Researcher: The starting design is a 64-residue minibinder against a DUF4411 family protein from Eubacteriales. How does it sit?

Target: MNIYVFDANVFMDLFGYYYESRFPTLWERFYHGVDIGQITSVREVKHEIDGHYKKDRRINQWARKNSKIFSIPSEEEMLFVQEIFKIEHFQAIISNKNRLEGKPVADPFIIAKAKIINGTVVTNEANRPNGVKIPNICEYFKVKCIDLEKFMEVENWSF

Starting binder: MSEEEKEEIEEMRELVISDQPEIKPLIKKVIEKYNDEPIKEFLLSRLKQWKKDLDEEERELDQL

Backbone model:
């Protein structure tokens, strides 16, 4: 079974584009994937989702009920986050966070989880001006990284 | 409150609490093991925020 570590933007795009009443089969597949551990994430992604919306949306209700898939990093994951930051170019992630205190910085934890569990990162991250995007870091550390469209293709999501 | 609502609340509580690692030992490990001050500060900040959020989630479930 493939295991996928979802970035916040993937959850947001799914919940934002695919109304549950119009895409019931998609949501059955999604909820099943979460239930069997195929779709997972990290705590910082939930922090980002929780802070993104002013009103309690369906995504917030779902994330609260499924809080356990948003894991705290293991010791091995924490050590790998350190390996990411040993690469000076990738330390730009921290510099941006210092200017934007309180803003979520999920990237290193998403990548570390995928590395340790031998999973695949799923992200719709479009543009990173400084070249420290999730795909760049994944490529450097040989962590599989795909977008939502490719995830649907690989898992045969065709509704 | 219906029995179905009570069951759902207990299910949410179990999901929030049961799989979380002990954050206190992780904080101690970061303090002892990480020498790079910006990275150490970043990791401690996240761990403390996650602990705060998890404690709040537990309190909210206890109030239902």
């Amino acid at each position: 079974m493939n295991i996928y570590v979802f970035d916040a933007n993937v959850f947001m795009d799914l919940f934002g584009y695919y109304y549950e009443s119009r895409f019931p089969t998609l949501w059955e597949r999604f909820y099943h994937g979460v239930d069997i551990g195929q779709i997972t994430s990290v705590r910082e992604v939930k922090h980002e989702i929780d802070g993104h919306y002013k009103k309690d949306r369906r995504i917030n209700q779902w994330a609260r009920k499924n809080s356990k898939i948003f894991s705290i990093p293991s010791e091995e994951e924490m050590l790998f986050v350190q390996e990411i930051f040993k690469i000076e170019h990738f330390q730009a992630i921290i510099s941006n966070k210092n200017r934007l205190e309180g803003k979520p910085v999920a990237d290193p934890f998403i990548i570390a989880k995928a590395k340790i569990i031998n999973g695949t990162v799923v992200t719709n991250e479009a543009n990173r001006p400084n070249g420290v995007k999730i795909p760049n870091i994944c490529e450097y550390f040989k962590v599989k990284c795909i977008d939502l469209e490719k995830f649907m293709e690989v898992e045969n999501w065709s509704f | 409150m219906s029995e179905e609502e009570k069951e759902e609340i207990e299910e949410m509580r179990e999901l929030v609490i049961s799989d979380q690692p002990e954050i206190k030992p992780l904080i101690k490990k970061v303090i002892e093991k990480y020498n790079d001050e910006p990275i150490k500060e970043f990791l401690l900040s996240r761990l403390k925020q996650w602990k705060k959020d998890l404690d709040e989630e537990e309190r909210e479930l206890d109030q239902l």

Modeller: Its first helix runs past target Lys65, Lys68, Ile72 and Glu75, and a loop meets Met78, Leu79 and Gln82. Its second helix puts Phe42 among the target's Phe85, Ile94, Val105, Pro108 and Phe109, then continues toward Glu44, His47 and Arg43. All structures and binding changes here are computed, with none confirmed by measurement.

Researcher: After W50R, in the second helix, does it bind more or less avidly?

Modeller: Far less avidly, the prediction says. Binder Trp50 lies against target Arg43, Glu44, Ile72, Pro73 and Phe109, and hydrogen-bonds to Glu44. Arginine yields no reliable pose, plausibly because it puts charge on a partly hydrophobic patch beside Arg43. The start remains the parent, the best design so far.

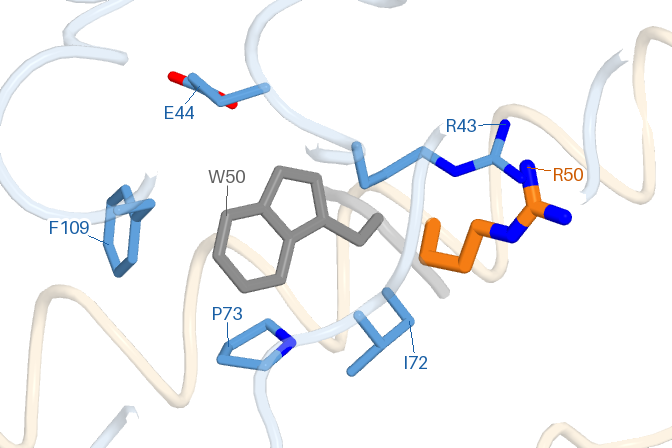
W50R overlaid on the parent's pose, with the old side chain gray, the new one orange, and target Arg43, Glu44, Ile72, Pro73 and Phe109 blue. In every panel, a dashed line is a polar contact in that particular model; only those that persist from model to model count as bonds in the text.

Researcher: Characterise the binding outcome of D36E, in the loop.

Modeller: Predicted binding is about unchanged. Either acid only grazes target Gln91, so although the pose shifts, the extra length seems to offer little. The parent stays.

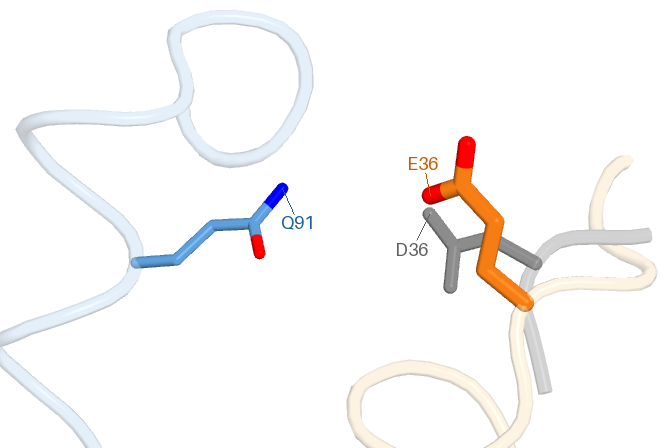
D36E beside target Gln91.

Researcher: Is R46K, in the second helix, favourable?

Modeller: Neutral in the model, and not kept. Lysine preserves arginine's salt bridge to target Glu44 and its packing on Phe109, suggesting that either long, positive side chain serves.

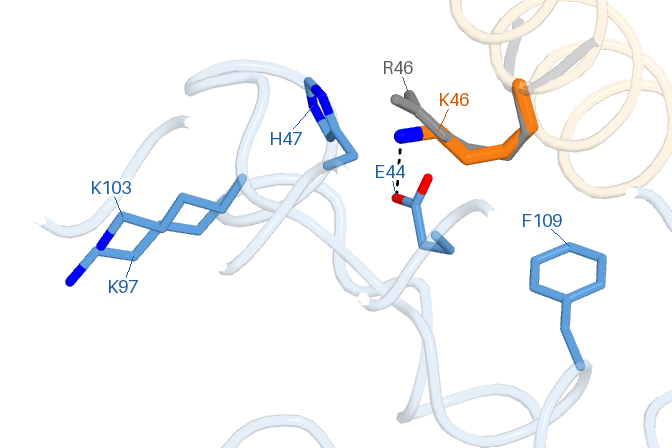
R46K with target Glu44, His47 and Phe109.

Researcher: Classify L26Y, in the first helix: affinity-enhancing, affinity-reducing or neutral?

Modeller: Affinity-reducing, by prediction. Leucine only brushes target Ile72, Pro73 and Glu75. Tyrosine rests against Ser74 and Glu75, but binder Lys29 loses its packing on Glu75. The ring may simply displace a neighbour, and it is dropped.

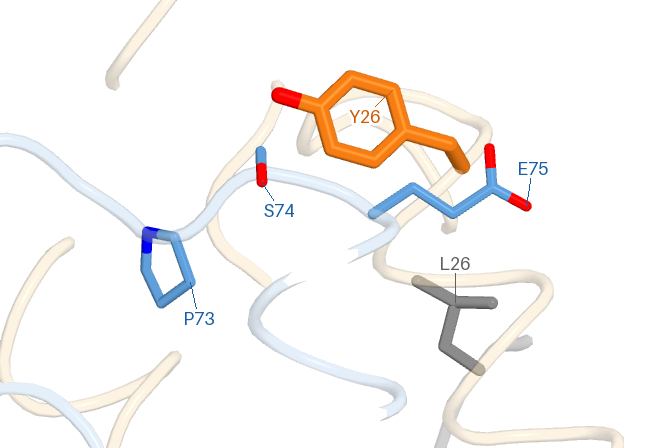
L26Y near target Pro73, Ser74 and Glu75, with the old binder overlaid on the new pose.

Researcher: Could W50D boost avidity?

Modeller: No, it is predicted to reduce binding sharply, with no dependable pose. Aspartate gives up tryptophan's broad packing and brings a negative charge near target Glu44. With both charges faring badly, this site probably needs a hydrophobic group.

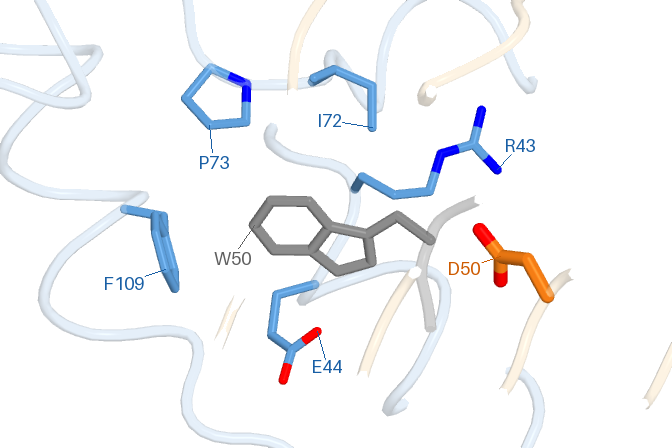
W50D overlaid on the parent's pose, with target Arg43, Glu44, Ile72, Pro73 and Phe109.

Researcher: What is the expected affinity change for E8L, early in the first helix?

Modeller: None to speak of. Glutamate's salt bridge to target Lys65 disappears, leucine finds no lasting partner, and the pose shifts. That bridge appears dispensable here, but the parent stays.

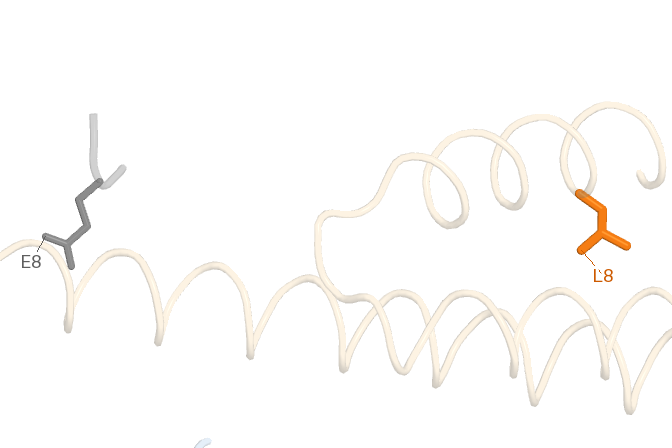
E8L with the old binder overlaid on the new pose and no target residue close enough to draw.

Researcher: Does K29F, in the first helix, make binding more or less avid?

Modeller: More avid, the model suggests. Lysine forms a salt bridge with target Glu75. Phenylalanine still lies against Glu75 and also reaches Met78 and Leu79 as the pose adjusts. Covering those hydrophobic side chains probably outweighs the lost charge pair. This becomes the parent.

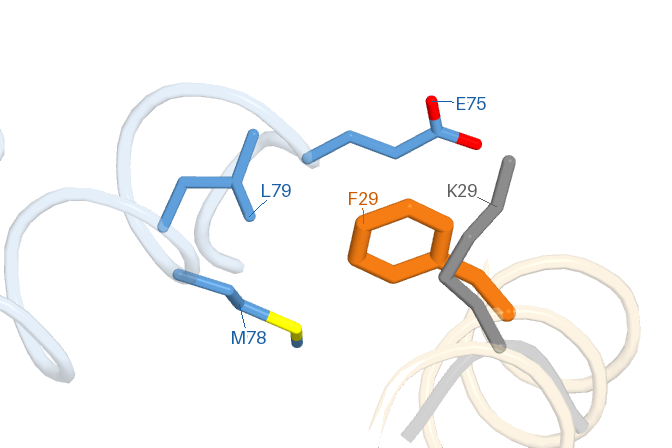
K29F with target Glu75, Met78 and Leu79.

Researcher: How would you characterise L43M, in the second helix?

Modeller: Essentially unchanged binding is predicted. Methionine keeps leucine's contacts with target Met78 and Phe109 and adds Val81. Either hydrophobic side chain seems adequate, so leucine stays.

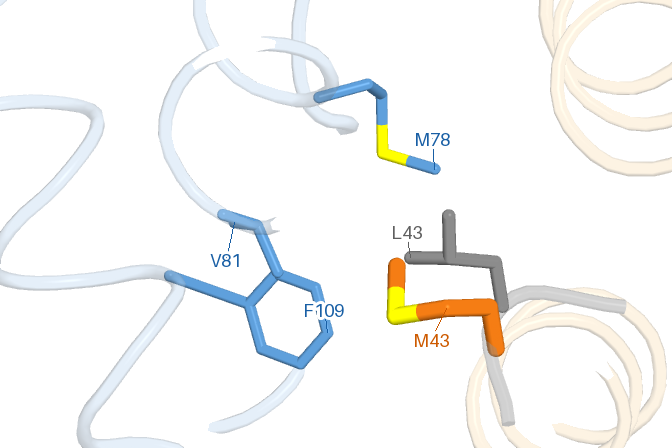
L43M with target Met78, Val81 and Phe109.

Researcher: Is Y34F, in the loop, a favourable change?

Modeller: Yes, it is computed to be favourable and is carried forward. Tyrosine hydrogen-bonds to the backbone of target Met78 and leans on Gln82. Phenylalanine gives up that bond but packs against Met78, Leu79 and Gln82. Nonpolar contact apparently suits this spot better than a hydroxyl.

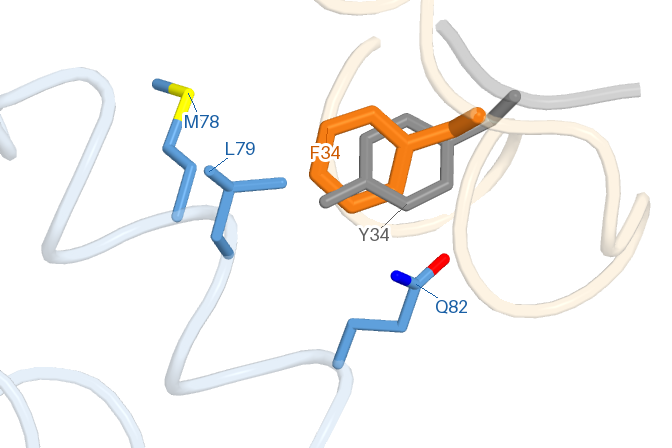
Y34F with target Met78, Leu79 and Gln82.

Researcher: How would you classify I23K, in the first helix, together with F34E?

Modeller: The pair is predicted to reduce affinity and is dropped. Binder position 23 loses its hold on target Ile72, while Glu34 exchanges the ring's packing for a hydrogen bond to Gln82. The pose shifts, and binder Phe29 leaves Glu75 and Leu79. Both mutations replace hydrophobic contact with charge, but this step cannot apportion the loss.

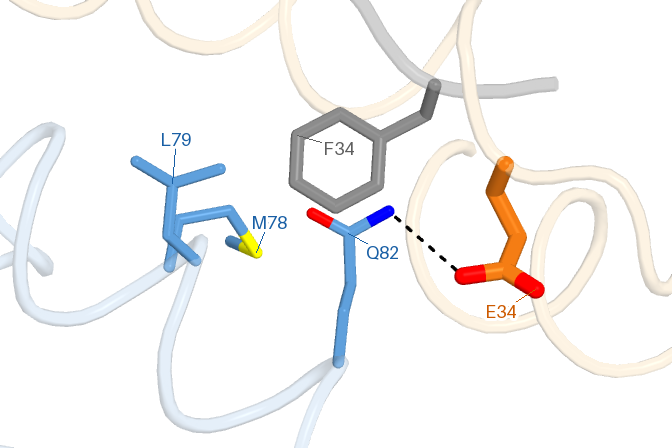
F34E with target Met78, Leu79 and Gln82.

Researcher: Could V30T and Q49E together, one in each helix, boost avidity?

Modeller: No, modelled binding stays about level. Threonine, like valine, only skims target Met78, and Glu49 touches His47 more lightly than glutamine does. These look like marginal contacts, and neither mutation is kept.

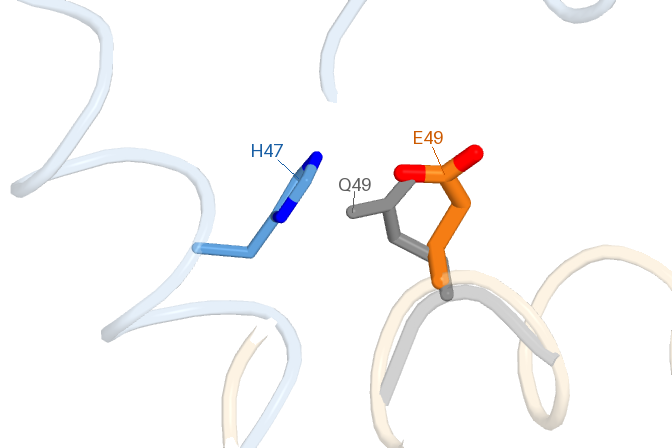
Q49E beside target His47.

Researcher: What affinity change is expected from P38F with W50I, both in the second helix?

Modeller: An increase, so both enter the parent. Binder Pro38 has no stable contact, whereas phenylalanine reaches target Ile94. Ile50 retains Arg43 and Pro73 but gives up tryptophan's contacts with Glu44 and Phe109, and the pose shifts. Neither mutation can take the credit alone, though a smaller hydrophobic residue at 50 is evidently tolerated in this pairing.

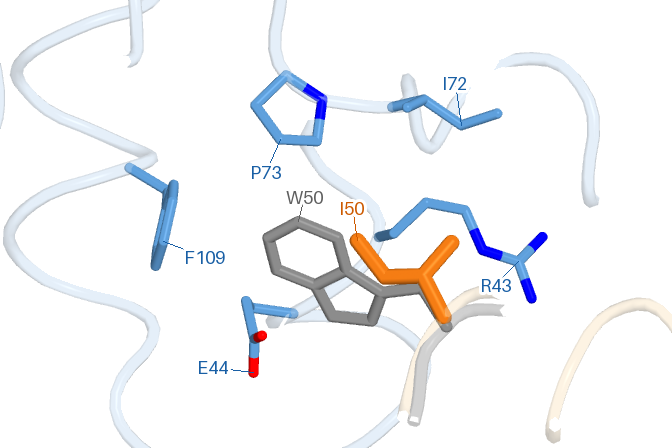
W50I with target Arg43, Glu44, Ile72, Pro73 and Phe109.

Researcher: After I50R, is binding more or less avid?

Modeller: Much less avid, in the model. Isoleucine's packing on target Arg43 and Pro73 vanishes, arginine finds no steady partner, and the binder adopts a different pose. That again suggests this patch resists charge. Isoleucine stays.

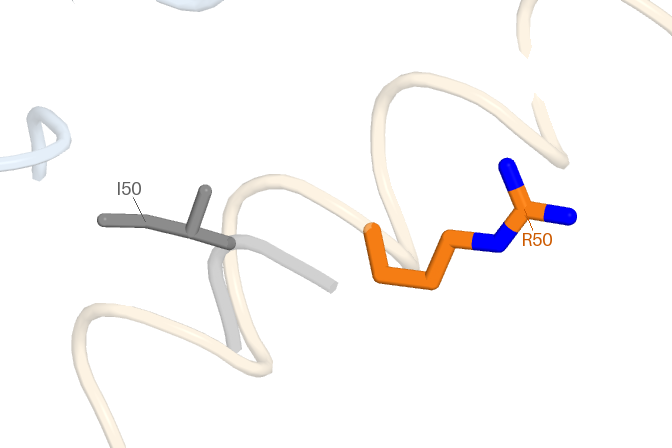
I50R with the old binder overlaid on the new pose and no target residue near enough to draw.

Researcher: Characterise the outcome of E22Q, in the first helix.

Modeller: Improved binding is predicted, making this the parent. Both side chains lie against target Ile72, where a neutral amide may be easier to accommodate than a charge. Further along, binder Glu8 regains its salt bridge to target Lys65, and binder Met12 settles against Arg64 and Lys65, so the benefit may be partly indirect.

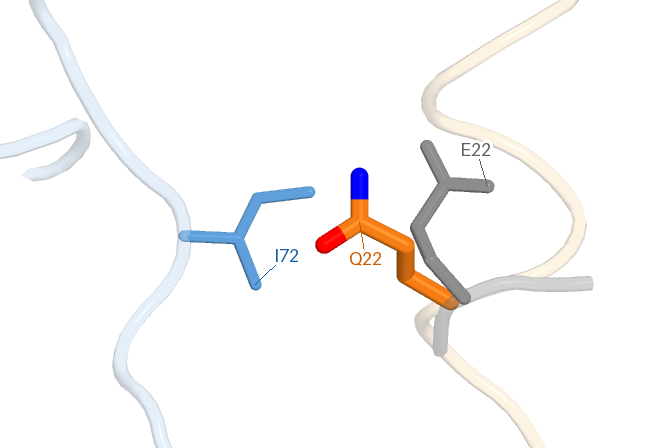
E22Q beside target Ile72.

Researcher: Is L54F, in the second helix, favourable?

Modeller: No, it is predicted to be unfavourable. Leucine scarcely reaches target Arg43, while phenylalanine packs on Arg43 and Ile72. However, binder Asp19 loses its salt bridge to Arg43, and binder Ile50 loses Ile72. The ring may be competing with its neighbours, and it is not kept.

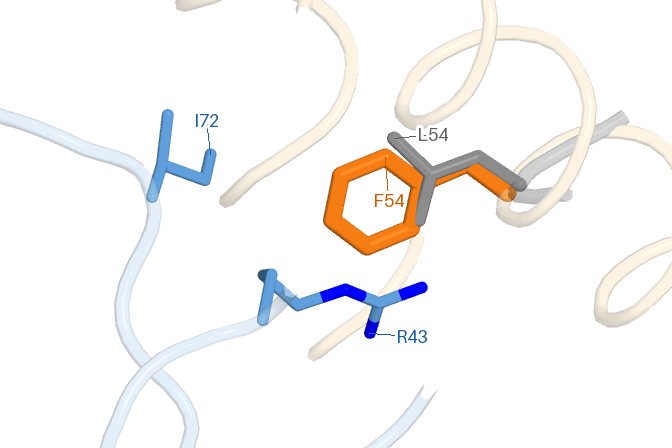
L54F with target Arg43 and Ile72.

Researcher: Classify L15W, in the first helix.

Modeller: Affinity-reducing, as modelled, so leucine stays. It lightly touches target Lys65, Ser67 and Lys68. Tryptophan lies against Lys68, but binder Met12 loses Arg64. The bulk may sit awkwardly on this polar surface, though the contacts leave the cause uncertain.

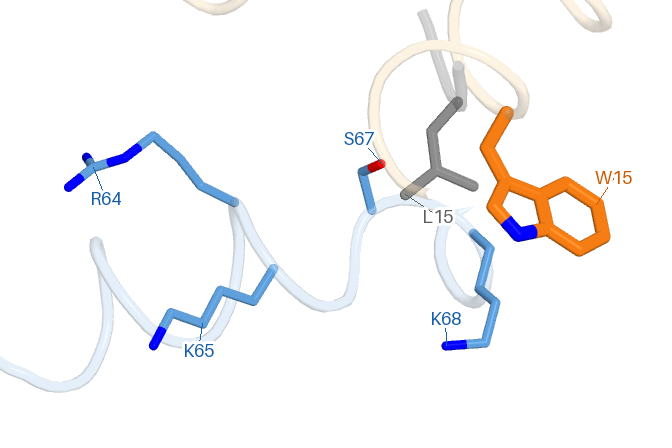
L15W with target Arg64, Lys65, Ser67 and Lys68.

Researcher: Could L26N boost avidity?

Modeller: No, it is expected to reduce binding. In this parent, binder Leu26 packs on target Met78. Asparagine keeps that contact and hydrogen-bonds to the backbone of Pro73, but the bridge from binder Asp19 to target Arg43 goes. Taken with the tyrosine result, this suggests an aliphatic side chain fits best, and leucine stays.

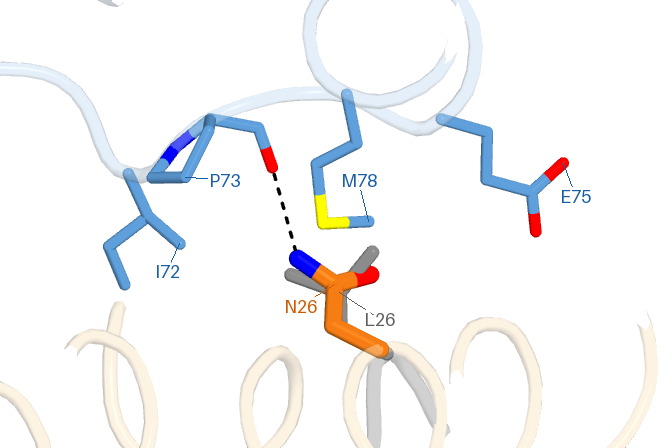
L26N with target Ile72, Pro73, Glu75 and Met78.

Researcher: What is the expected affinity change for I50R in the current parent?

Modeller: A large decrease. Binder Ile50 now rests on target Arg43 and Ile72, and arginine in its place gives no trustworthy pose. The same conflict with charge probably applies, and the parent stands.

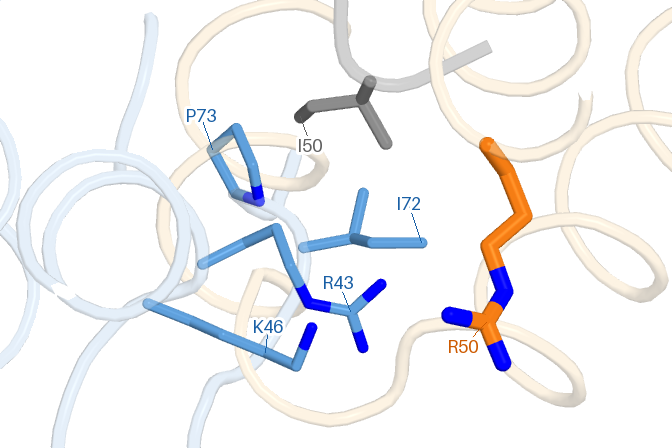
I50R overlaid on the parent's pose, with target Arg43, Lys46, Ile72 and Pro73.

Researcher: After M12L, in the first helix, is binding more or less avid?

Modeller: Less avid, by prediction, so it is dropped. Methionine spans target Arg64 and Lys65, whereas leucine reaches only Lys65, perhaps because it is shorter and branched. Binder Asp19 also loses its bridge to target Arg43.

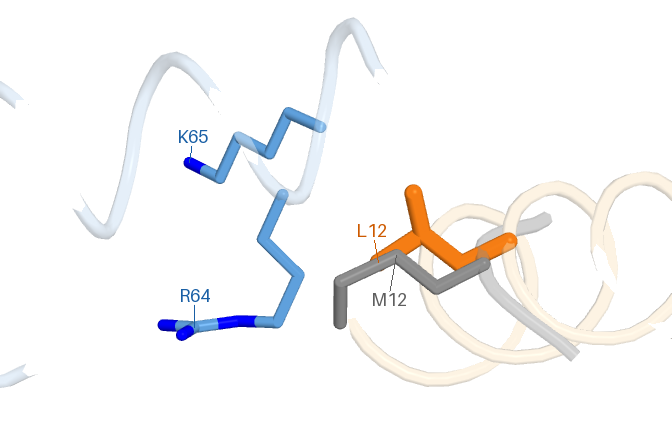
M12L with target Arg64 and Lys65.

Researcher: Which design is best overall?

Modeller: The one carrying E22Q, K29F, Y34F, P38F and W50I. It has a confidently modelled interface and is predicted to bind far better than the start.

Final binder: MSEEEKEEIEEMRELVISDQPQIKPLIKFVIEKFNDEFIKEFLLSRLKQIKKDLDEEERELDQL

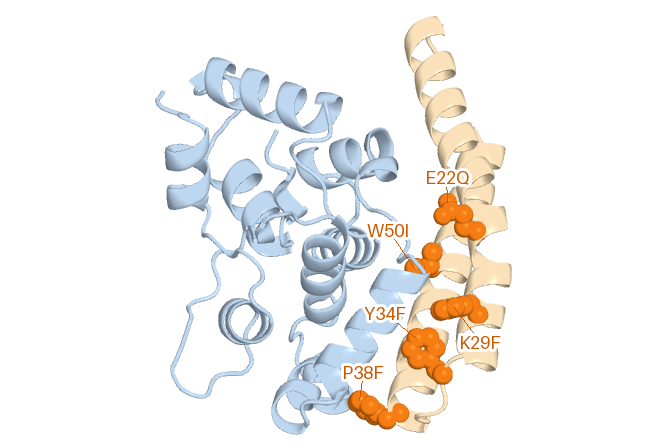
The final complex, with the target pale blue, the binder pale orange and side chains that differ from the start as orange spheres.

Researcher: What does this target want from a binder?

Modeller: The predictions favour hydrophobic coverage around target Met78 and Leu79, with phenylalanines at binder positions 29 and 34 and aliphatic residues at 26 and 43. Binder Phe42 fills the patch around target Phe85, Ile94 and Phe109, joined by Phe38, whose benefit is seen only alongside W50I. Near target Ile72, they favour a neutral binder residue at 22 and, above all, a hydrophobic one at 50.

The polar edges suit a positive binder residue at 46 for target Glu44, and methionine at 12 along target Arg64 and Lys65. Binder Asp19's bridge to target Arg43 looks worth preserving, since several variants with weaker predicted binding lose it. The predictions argue against charge at binder position 50, charges at 23 and 34 together, and the bulky rings tried at 15, 26 and 54, where a new contact comes at a neighbour's expense.